# Side-chain changes in a minibinder against a DUF779 protein

The target is a DUF779 domain-containing protein from Actinomycetota, or possibly one domain of it: MRLVISREALDFVRERGGSLYVSPRSRRCCHGALTWLEASTEPDERVDFRRADADELELYLPATLGRFPDELHLELRGRRRKRVEAYWNGCAFVA

The starting design is a minibinder of 86 residues: SKEEVIKKAKEIIEIIKEVIKSGNDPEIKKKALNKLIRLWNKVEDGDEDLSPEAAKIIIKYIFAAAIDILNNKYESAIKALKKIVN

Structure prediction before any mutation:
């Protein structure tokens, strides 16, 4: 797995303990369902995590998405509320 | 406001049109989906200065557009969005 992380995202995570947990989230309606990724510096006890090989930070990916991505991109975004956005093989939506 | 909903609907239409123009190119499709999640996060975080009612409506259209892009249903997505622009 190749990790691509911006300086800003890395600093954000390091300032908050150096660990990042990527969780799947879903939203369903009558027309279908979406699954996307949310990244947090705090673990979600409902998610089964696997430690990923990353030198820059302690990175935990959801075990339920199968094998690790070929590339994971992490970006810091937001104006009023900062958040890390995760892109799994270049896409924020999975499945 | 109604004007801000129309502006965001036009933005979503342009995102979908870029995928159509690409001939459903997988990389352009991924970029379109990523633009939708970024818009979703901005609206949800209050970065667009929208009323709660307008934000709720826009999030509904973003969600529908993402589903339609994933299912290659571009014409129905644009048709639905054009109704609120007109």
């Amino acid at each position: 797995m190749r990790l691509v992380i911006s300086r800003e995202a890395l600093d954000f995570v390091r300032e908050r303990g150096g660990s990042l947990y990527v969780s799947p989230r879903s939203r369903r309606c009558c027309h279908g369902a979406l699954t996307w990724l949310e990244a947090s510096t705090e673990p979600d006890e409902r998610v089964d995590f696997r430690r990923a090989d990353a030198d820059e930070l302690e990175l935990y990916l959801p075990a339920t998405l199968g094998r690790f991505p070929d590339e994971l991109h992490l970006e810091l975004r937001g104006r009023r509320r900062k958040r890390v956005e995760a892109y799994w093989n270049g896409c924020a939506f999975v499945a | 406001s109604k004007e801000e909903v129309i502006k965001k609907a036009k933005e979503i239409i342009e995102i979908i049109k870029e995928v159509i123009k690409s001939g459903n190119d997988p990389e352009i499709k991924k970029k379109a989906l990523n633009k939708l999640i970024r818009l979703w996060n901005k609206v949800e975080d209050g970065d667009e200065d929208l009323s709660p009612e307008a934000a709720k409506i826009i999030i509904k259209y973003i969600f529908a557009a993402a589903i339609d892009i994933l299912n290659n249903k571009y014409e129905s997505a644009i048709k639905a969005l054009k109704k609120i622009v007109n």

The site combines nonpolar and positively charged surfaces. Target L34 and W36, on a strand, and F93, in a loop, offer hydrophobic side chains, while target G90 and A92 offer backbone groups for hydrogen bonding. The target's stretch from R77 to R83 is rich in arginine.

Binder helix 2 meets the nonpolar surface through L33, I37 and W40, and makes hydrogen bonds through residues including N34 and N41. The binder's D45, D47 and D49 face the arginine-rich stretch, and its helix 3 places F63, A66 and I67 around target L34.

All structures and effects on binding described here are computed, not measured, and may be mistaken. Each variant is made from and compared with the template, the best design up to that point.

## F63I

Replacing F63 in binder helix 3 with isoleucine is predicted to strengthen binding greatly. The phenylalanine lies against target R27 and L34, whereas the isoleucine keeps only the contact with R27. A lost contact does not by itself explain a gain, but an aliphatic side chain may fit beside these strand residues more easily than a broad, rigid ring. F63I is carried forward in the template.

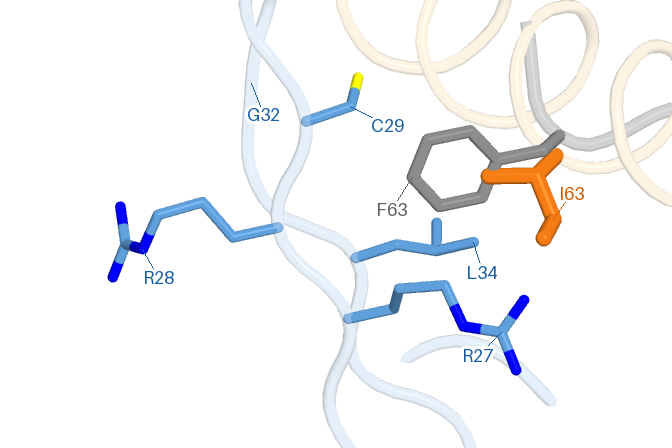
F63I, with the old side chain in gray, the new one in orange and target residues, including R27 and L34, in blue. In every panel, a dashed line is a polar contact in that particular model; only those that persist from model to model count as bonds in the text.

## I63M

With I63M, predicted affinity is about the same. Methionine stays against target R27 and also reaches L34, as phenylalanine does. Touching L34 is therefore unlikely to be the drawback of F63, and a preference for a nonaromatic side chain fits all three residues better. The template keeps I63.

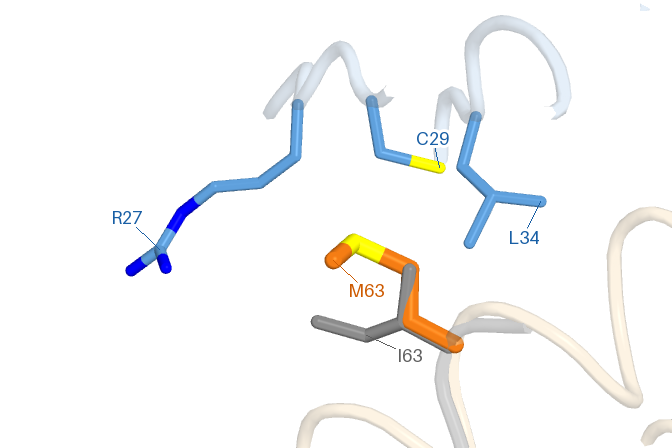
I63M beside target R27, C29 and L34.

## N71T

The change N71T, in binder helix 3, has little effect on predicted binding. Asparagine only grazes target H31, and threonine has no lasting partner. Elsewhere, binder K30 and R38 lose their hydrogen bonds to target N89 and Y87, and binder I37 parts from target W36, with no evident net cost. N71 is retained.

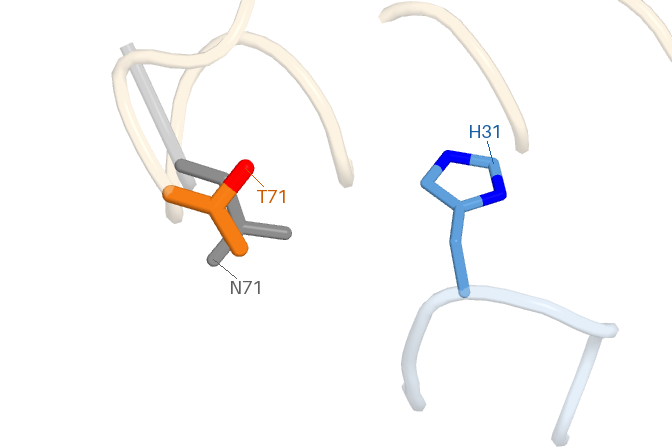
N71T near target H31.

## A66I

The A66I variant is predicted to bind much more weakly. In binder helix 3, both alanine and isoleucine touch target L34 and F93, so the larger residue gains no new partner. A methyl group probably fills the available space already, and a branched side chain may crowd the surfaces that meet here. The template keeps A66.

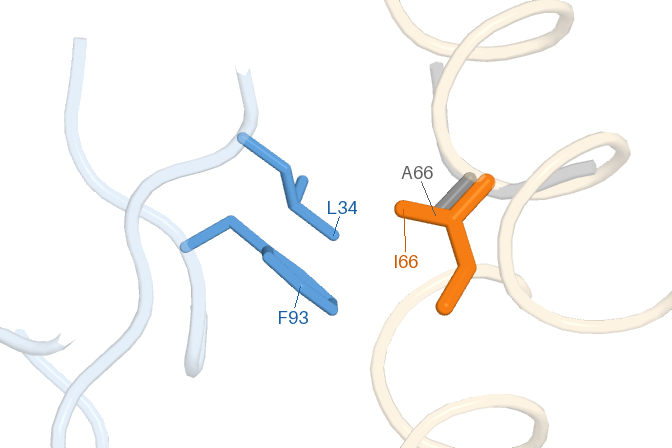
A66I with target L34 and F93.

## D49G

Predicted affinity holds roughly steady with D49G. Glycine removes the salt bridge from this binder loop to target R80, and binder D47 also loses its hydrogen bonds to the backbone of target R79 and R80. Such polar interactions may yield little net energy, since water competes for the same groups. The change is not adopted.

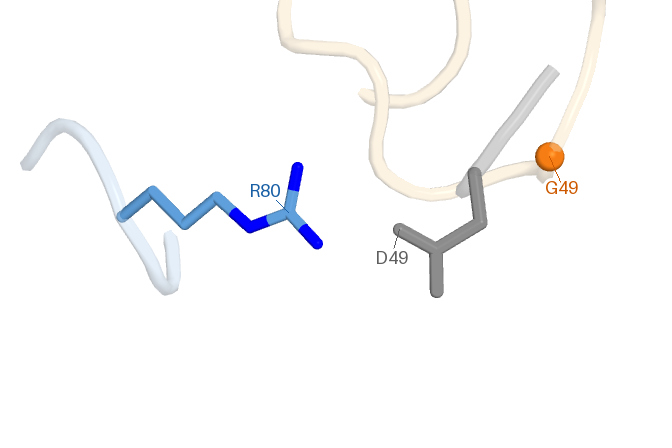
D49G next to target R80.

## L70V

Shortening L70 to valine in binder helix 3 is predicted to weaken binding. Either residue only brushes target L34, so the direct contacts do not explain the result. Binder W40 does lose its contact with target L34, which suggests that leucine's length helps support the surrounding nonpolar packing. L70 stays.

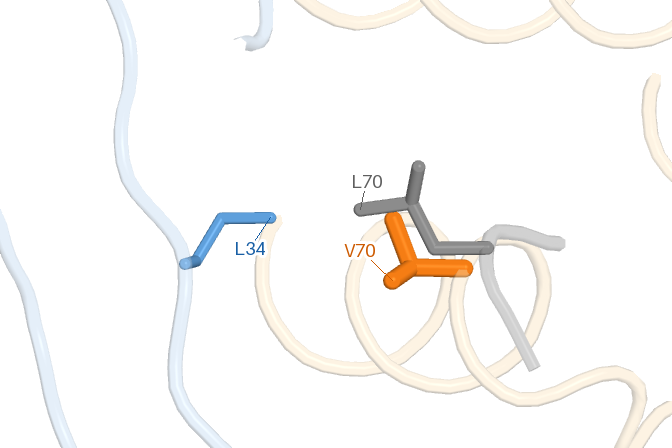
L70V near target L34.

## N34H

Predicted affinity is lower with N34H, in binder helix 2. Asparagine rests against target Y87 and hydrogen-bonds to the backbone of target G90 and A92. Histidine preserves these interactions and adds packing with target C91 and A92.

Its neighbors fare less well: binder K30 and R38 lose their hydrogen bonds to target N89 and Y87, and binder L33 leaves target C91. The ring may be too bulky to reach the backbone without shifting the helix. The template keeps N34.

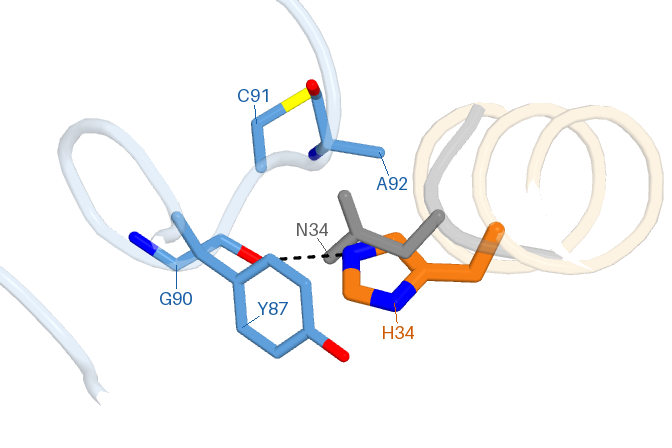
N34H among target Y87, G90, C91 and A92.

## N34W and D47E

Together, N34W and D47E are predicted to weaken binding sharply. Tryptophan keeps the hydrogen bond to target G90 but merely touches A92 and loses the contact with Y87. In the binder loop, glutamate gives up aspartate's hydrogen bonds to the backbone of target R79 and R80. Binder K30 and R38 lose contacts as well.

Crowding at position 34 would agree with the histidine result, although the effects of the two changes cannot be separated. Neither is kept.

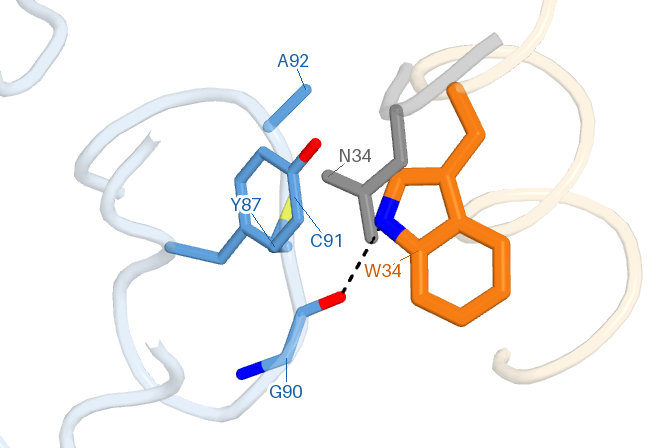
N34W with target Y87, G90, C91 and A92.

## L33K and N34V

The variant carrying L33K and N34V has a far lower predicted affinity. It cannot be placed reliably on the target, so only the old contacts can guide interpretation. Lysine puts a charge where binder L33 meets the nonpolar target residues C91 and F93, and valine's side chain cannot make the hydrogen bonds of binder N34. Either change could unseat helix 2, and both are set aside.

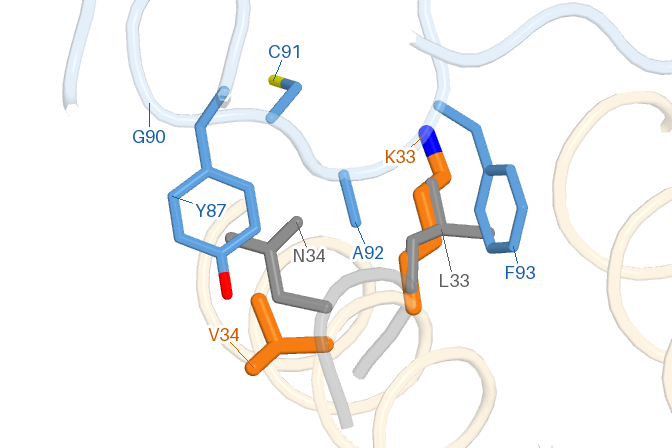
L33K and N34V, shown with target Y87, G90, C91, A92 and F93.

## N34D and R38E

Combining N34D with R38E is predicted to make binding much weaker, and the arrangement of the complex is uncertain. Binder R38 lies close to target R77, so reversing its charge might seem helpful. Aspartate at position 34, however, has asparagine's shape without its ability to donate a hydrogen bond, and a charge against the target backbone could be costly. This is a plausible explanation, but the pair does not isolate it. The template is unchanged.

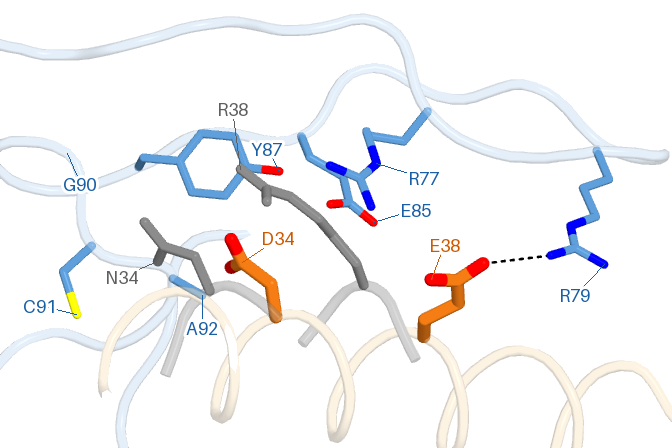
N34D and R38E, shown with target residues including R77, Y87, G90 and A92.

## K30Q

The K30Q variant is predicted to bind about as tightly as the template. In binder helix 2, lysine hydrogen-bonds to the backbone of target N89 and touches C91. Glutamine bonds to the backbone of target G90 instead and lies against G90 and C91, while binder R38 gains a salt bridge with target E75. One arrangement appears as good as the other, and K30 remains.

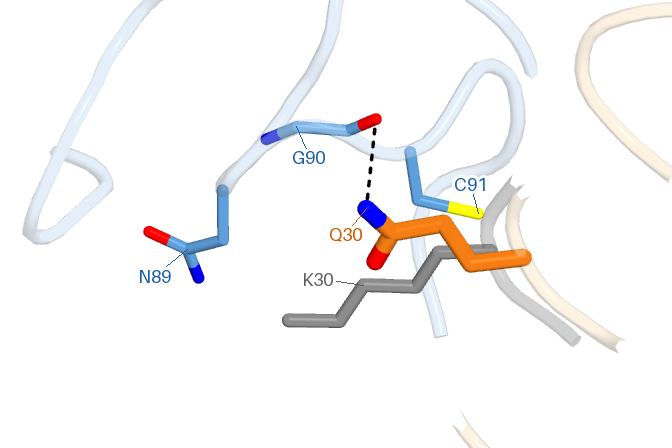
K30Q beside target N89, G90 and C91.

## R38I and K42A

Predicted affinity is higher when R38I and K42A are made together in binder helix 2. Arginine at position 38 hydrogen-bonds to target Y87 but also presses a positive charge close to target R77. Isoleucine gives up the hydrogen bond and keeps the contact with R77, now without the like charge. Neither residue at position 42 touches the target consistently. Elsewhere, binder L70 gains contact with target F93, and binder K30 loses its bond to target N89.

Relief of repulsion is a likely reason for the gain, though removing K42 also makes the binder less positive and may contribute. Both changes join F63I in the template.

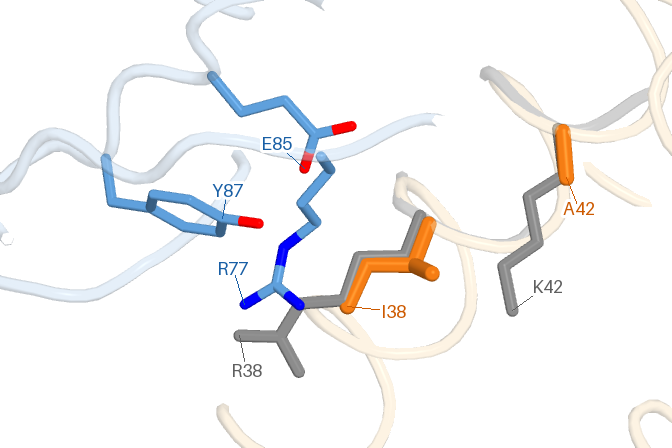
R38I and K42A with target R77, E85 and Y87.

## D45Y and D49T

The pair D45Y and D49T leaves predicted binding essentially unchanged. Tyrosine in binder helix 2 replaces a salt bridge to target R83 with packing against it, and threonine in the loop replaces a salt bridge to target R80 with a hydrogen bond. Among other shifts, binder D47 forms its own salt bridge with target R83, which may compensate. Neither change is carried forward.

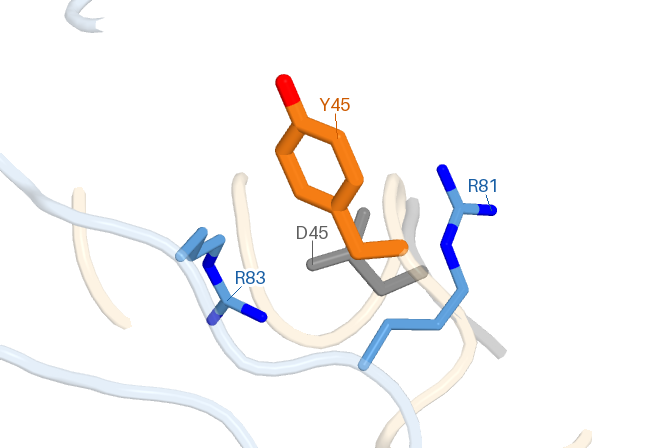
D45Y beside target R81 and R83.

## K30L and E48D

Making K30L and E48D together produces no clear shift in predicted affinity. Leucine keeps lysine's contact with target C91 but not with G90. In the binder loop, E48 only skims target R79, and the shorter aspartate has no steady partner. Packing elsewhere is redistributed: binder L36 gains target F93, for example, while binder I37 loses target W36. The gains and losses may balance, and the template stays as it is.

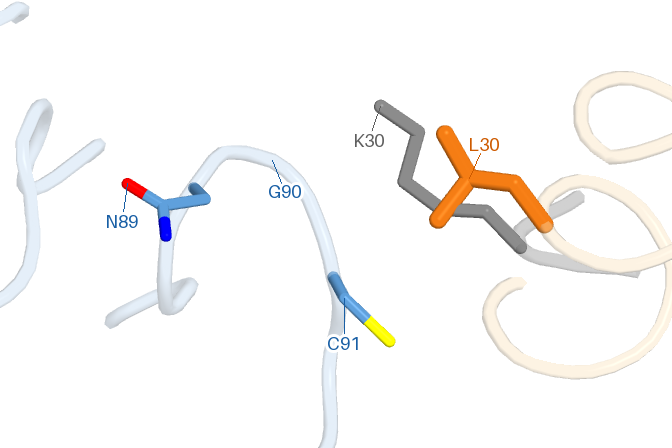
K30L near target N89, G90 and C91.

## D47E and I67K

A large drop in predicted affinity follows from D47E with I67K. Glutamate in the binder loop loses the hydrogen bond to target R80, but stays bonded to R79 and adds a salt bridge with R83. In binder helix 3, I67 covers target H31, G32 and L34, whereas lysine leaves them for target C29.

The loss of nonpolar cover is a likely cause. D47E is never tested alone, however, and may share responsibility. Both changes are dropped.

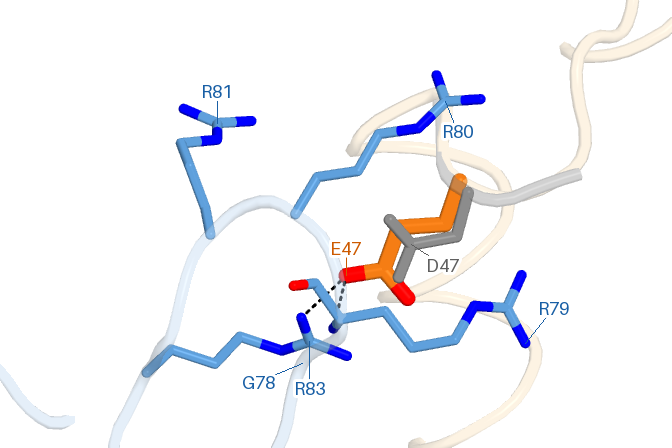
D47E with target G78, R79, R80, R81 and R83.

## L33Y and L70H

With L33Y and L70H, the binder is predicted to bind far more weakly. Tyrosine in helix 2 retains leucine's contacts with target C91 and F93. Histidine in helix 3 loses target F93 and only grazes A33 and V94. Binder I37 also parts from target W36, and binder I67 trades target G32 for C29. Rings bearing polar groups may suit this nonpolar region less well than leucine does, although each one's share is unknown. Both leucines stay.

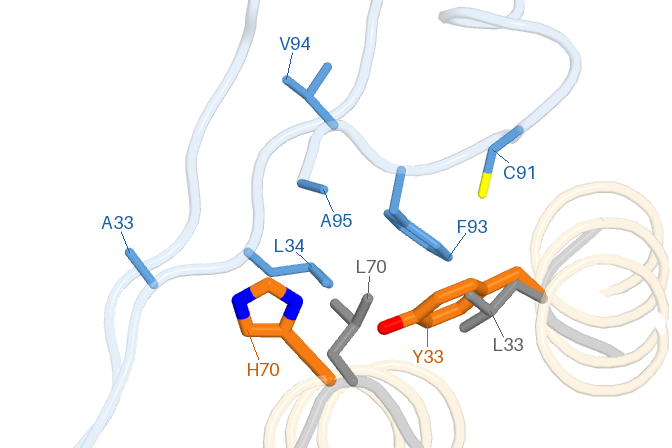
L33Y and L70H, shown with target residues including A33, C91, F93 and V94.

## D45Y

On its own, D45Y is predicted to neither strengthen nor weaken binding appreciably. Tyrosine again lies against target R83, binder D47 takes over the salt bridge, and binder N41 loses its hydrogen bond to that arginine. This rearrangement therefore does not require D49T. Target R83 seems able to accept either acidic partner, and the template keeps D45.

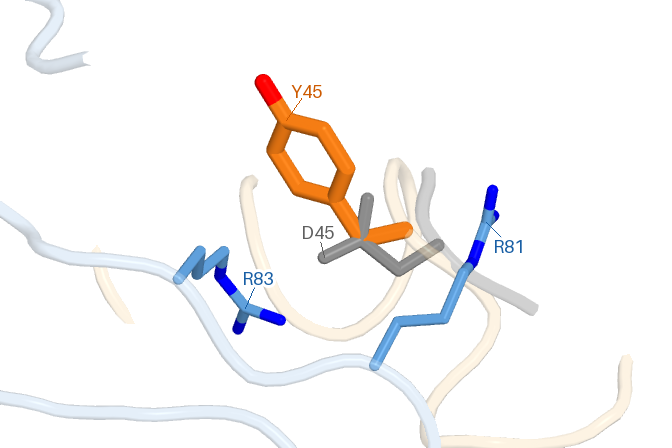
D45Y with target R81 and R83.

## D45L and D47L

Introducing D45L and D47L lowers predicted affinity. Binder L45 rests against target R83 with no salt bridge, and L47 has no lasting contact in place of aspartate's hydrogen bonds to target R79 and R80. Binder N41 and G46 also lose hydrogen bonds, to target R83 and R80 respectively.

Unlike the D45Y variants, this one has no acid at position 47 to take over the salt bridge. Removing both charges may be more than the arginine-rich surface tolerates. Neither change is kept.

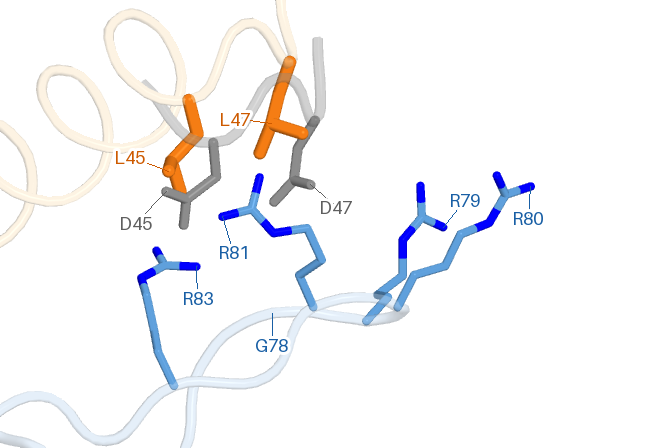
D45L and D47L beside target R79, R80, R81 and R83.

## W40L

The W40L variant is predicted to bind more tightly. Tryptophan in binder helix 2 touches target L34, W36 and F93, whereas leucine touches only W36. Around it, binder E44 gains a salt bridge with target R25, and binder K30 and I67 reach target F93 and C29 respectively. Some contacts are lost, including the hydrogen bond from binder N41 to target R83.

The smaller side chain may let the helices settle more comfortably on the target. As at position 63, a residue that touches less of the target can still give the better design. W40L enters the template.

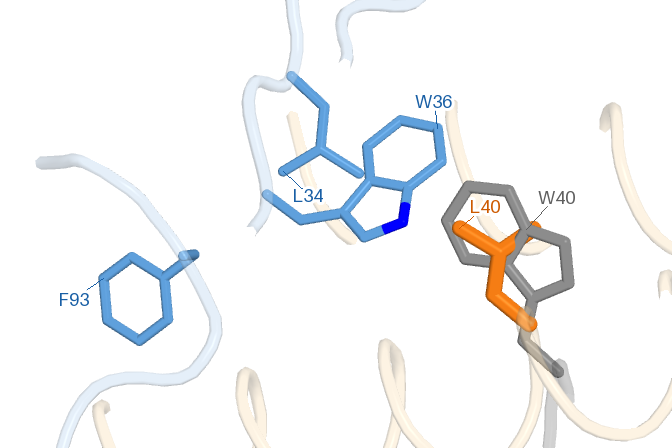
W40L with target L34, W36 and F93.

## The resulting design

The best design carries F63I, R38I, K42A and W40L. It is predicted to bind far more tightly than the starting design, and its interface is modelled with confidence.

Its sequence is: SKEEVIKKAKEIIEIIKEVIKSGNDPEIKKKALNKLIILLNAVEDGDEDLSPEAAKIIIKYIIAAAIDILNNKYESAIKALKKIVN

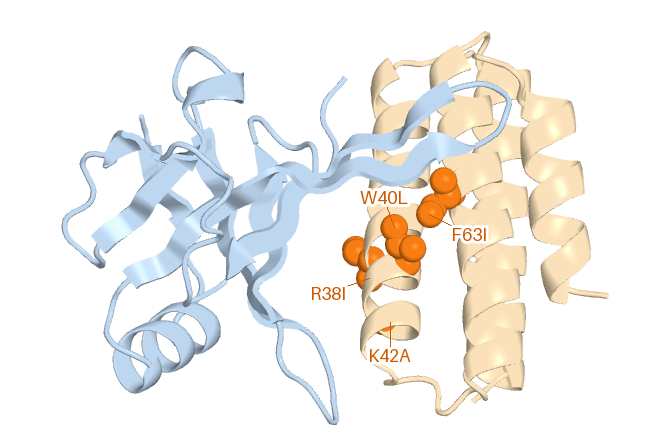
The whole final complex, with the target in pale blue, the binder in pale orange and the side chains that differ from the start as orange spheres.

## What this target wants from a binder

The predictions favor aliphatic side chains over the surface formed by target L34, W36 and F93. Binder L33, I37 and L40 supply them from helix 2, and I63, A66, I67 and L70 from helix 3. Size matters: leucine is preferred to tryptophan at 40, isoleucine or methionine to phenylalanine at 63, alanine to isoleucine at 66, and leucine to valine at 70. Variants that put lysine or a polar ring into this surface are strongly disfavored, although all involve paired changes.

At binder position 34, the predictions favor asparagine, a small, neutral side chain that hydrogen-bonds to the backbone of target G90 and A92. Every variant that replaces it has lower predicted affinity.

Toward the target's arginines, the favored binder sheds positive charge, with I38 and A42 taken together, and keeps an acid at position 45 or 47. Binder E44 and D49 make further salt bridges in the final model, although position 49, like 30, 48 and 71, tolerates the changes tried. What the predictions chiefly discourage is excess bulk or polarity in the nonpolar surface, loss of N34, and removal of D45 and D47 together.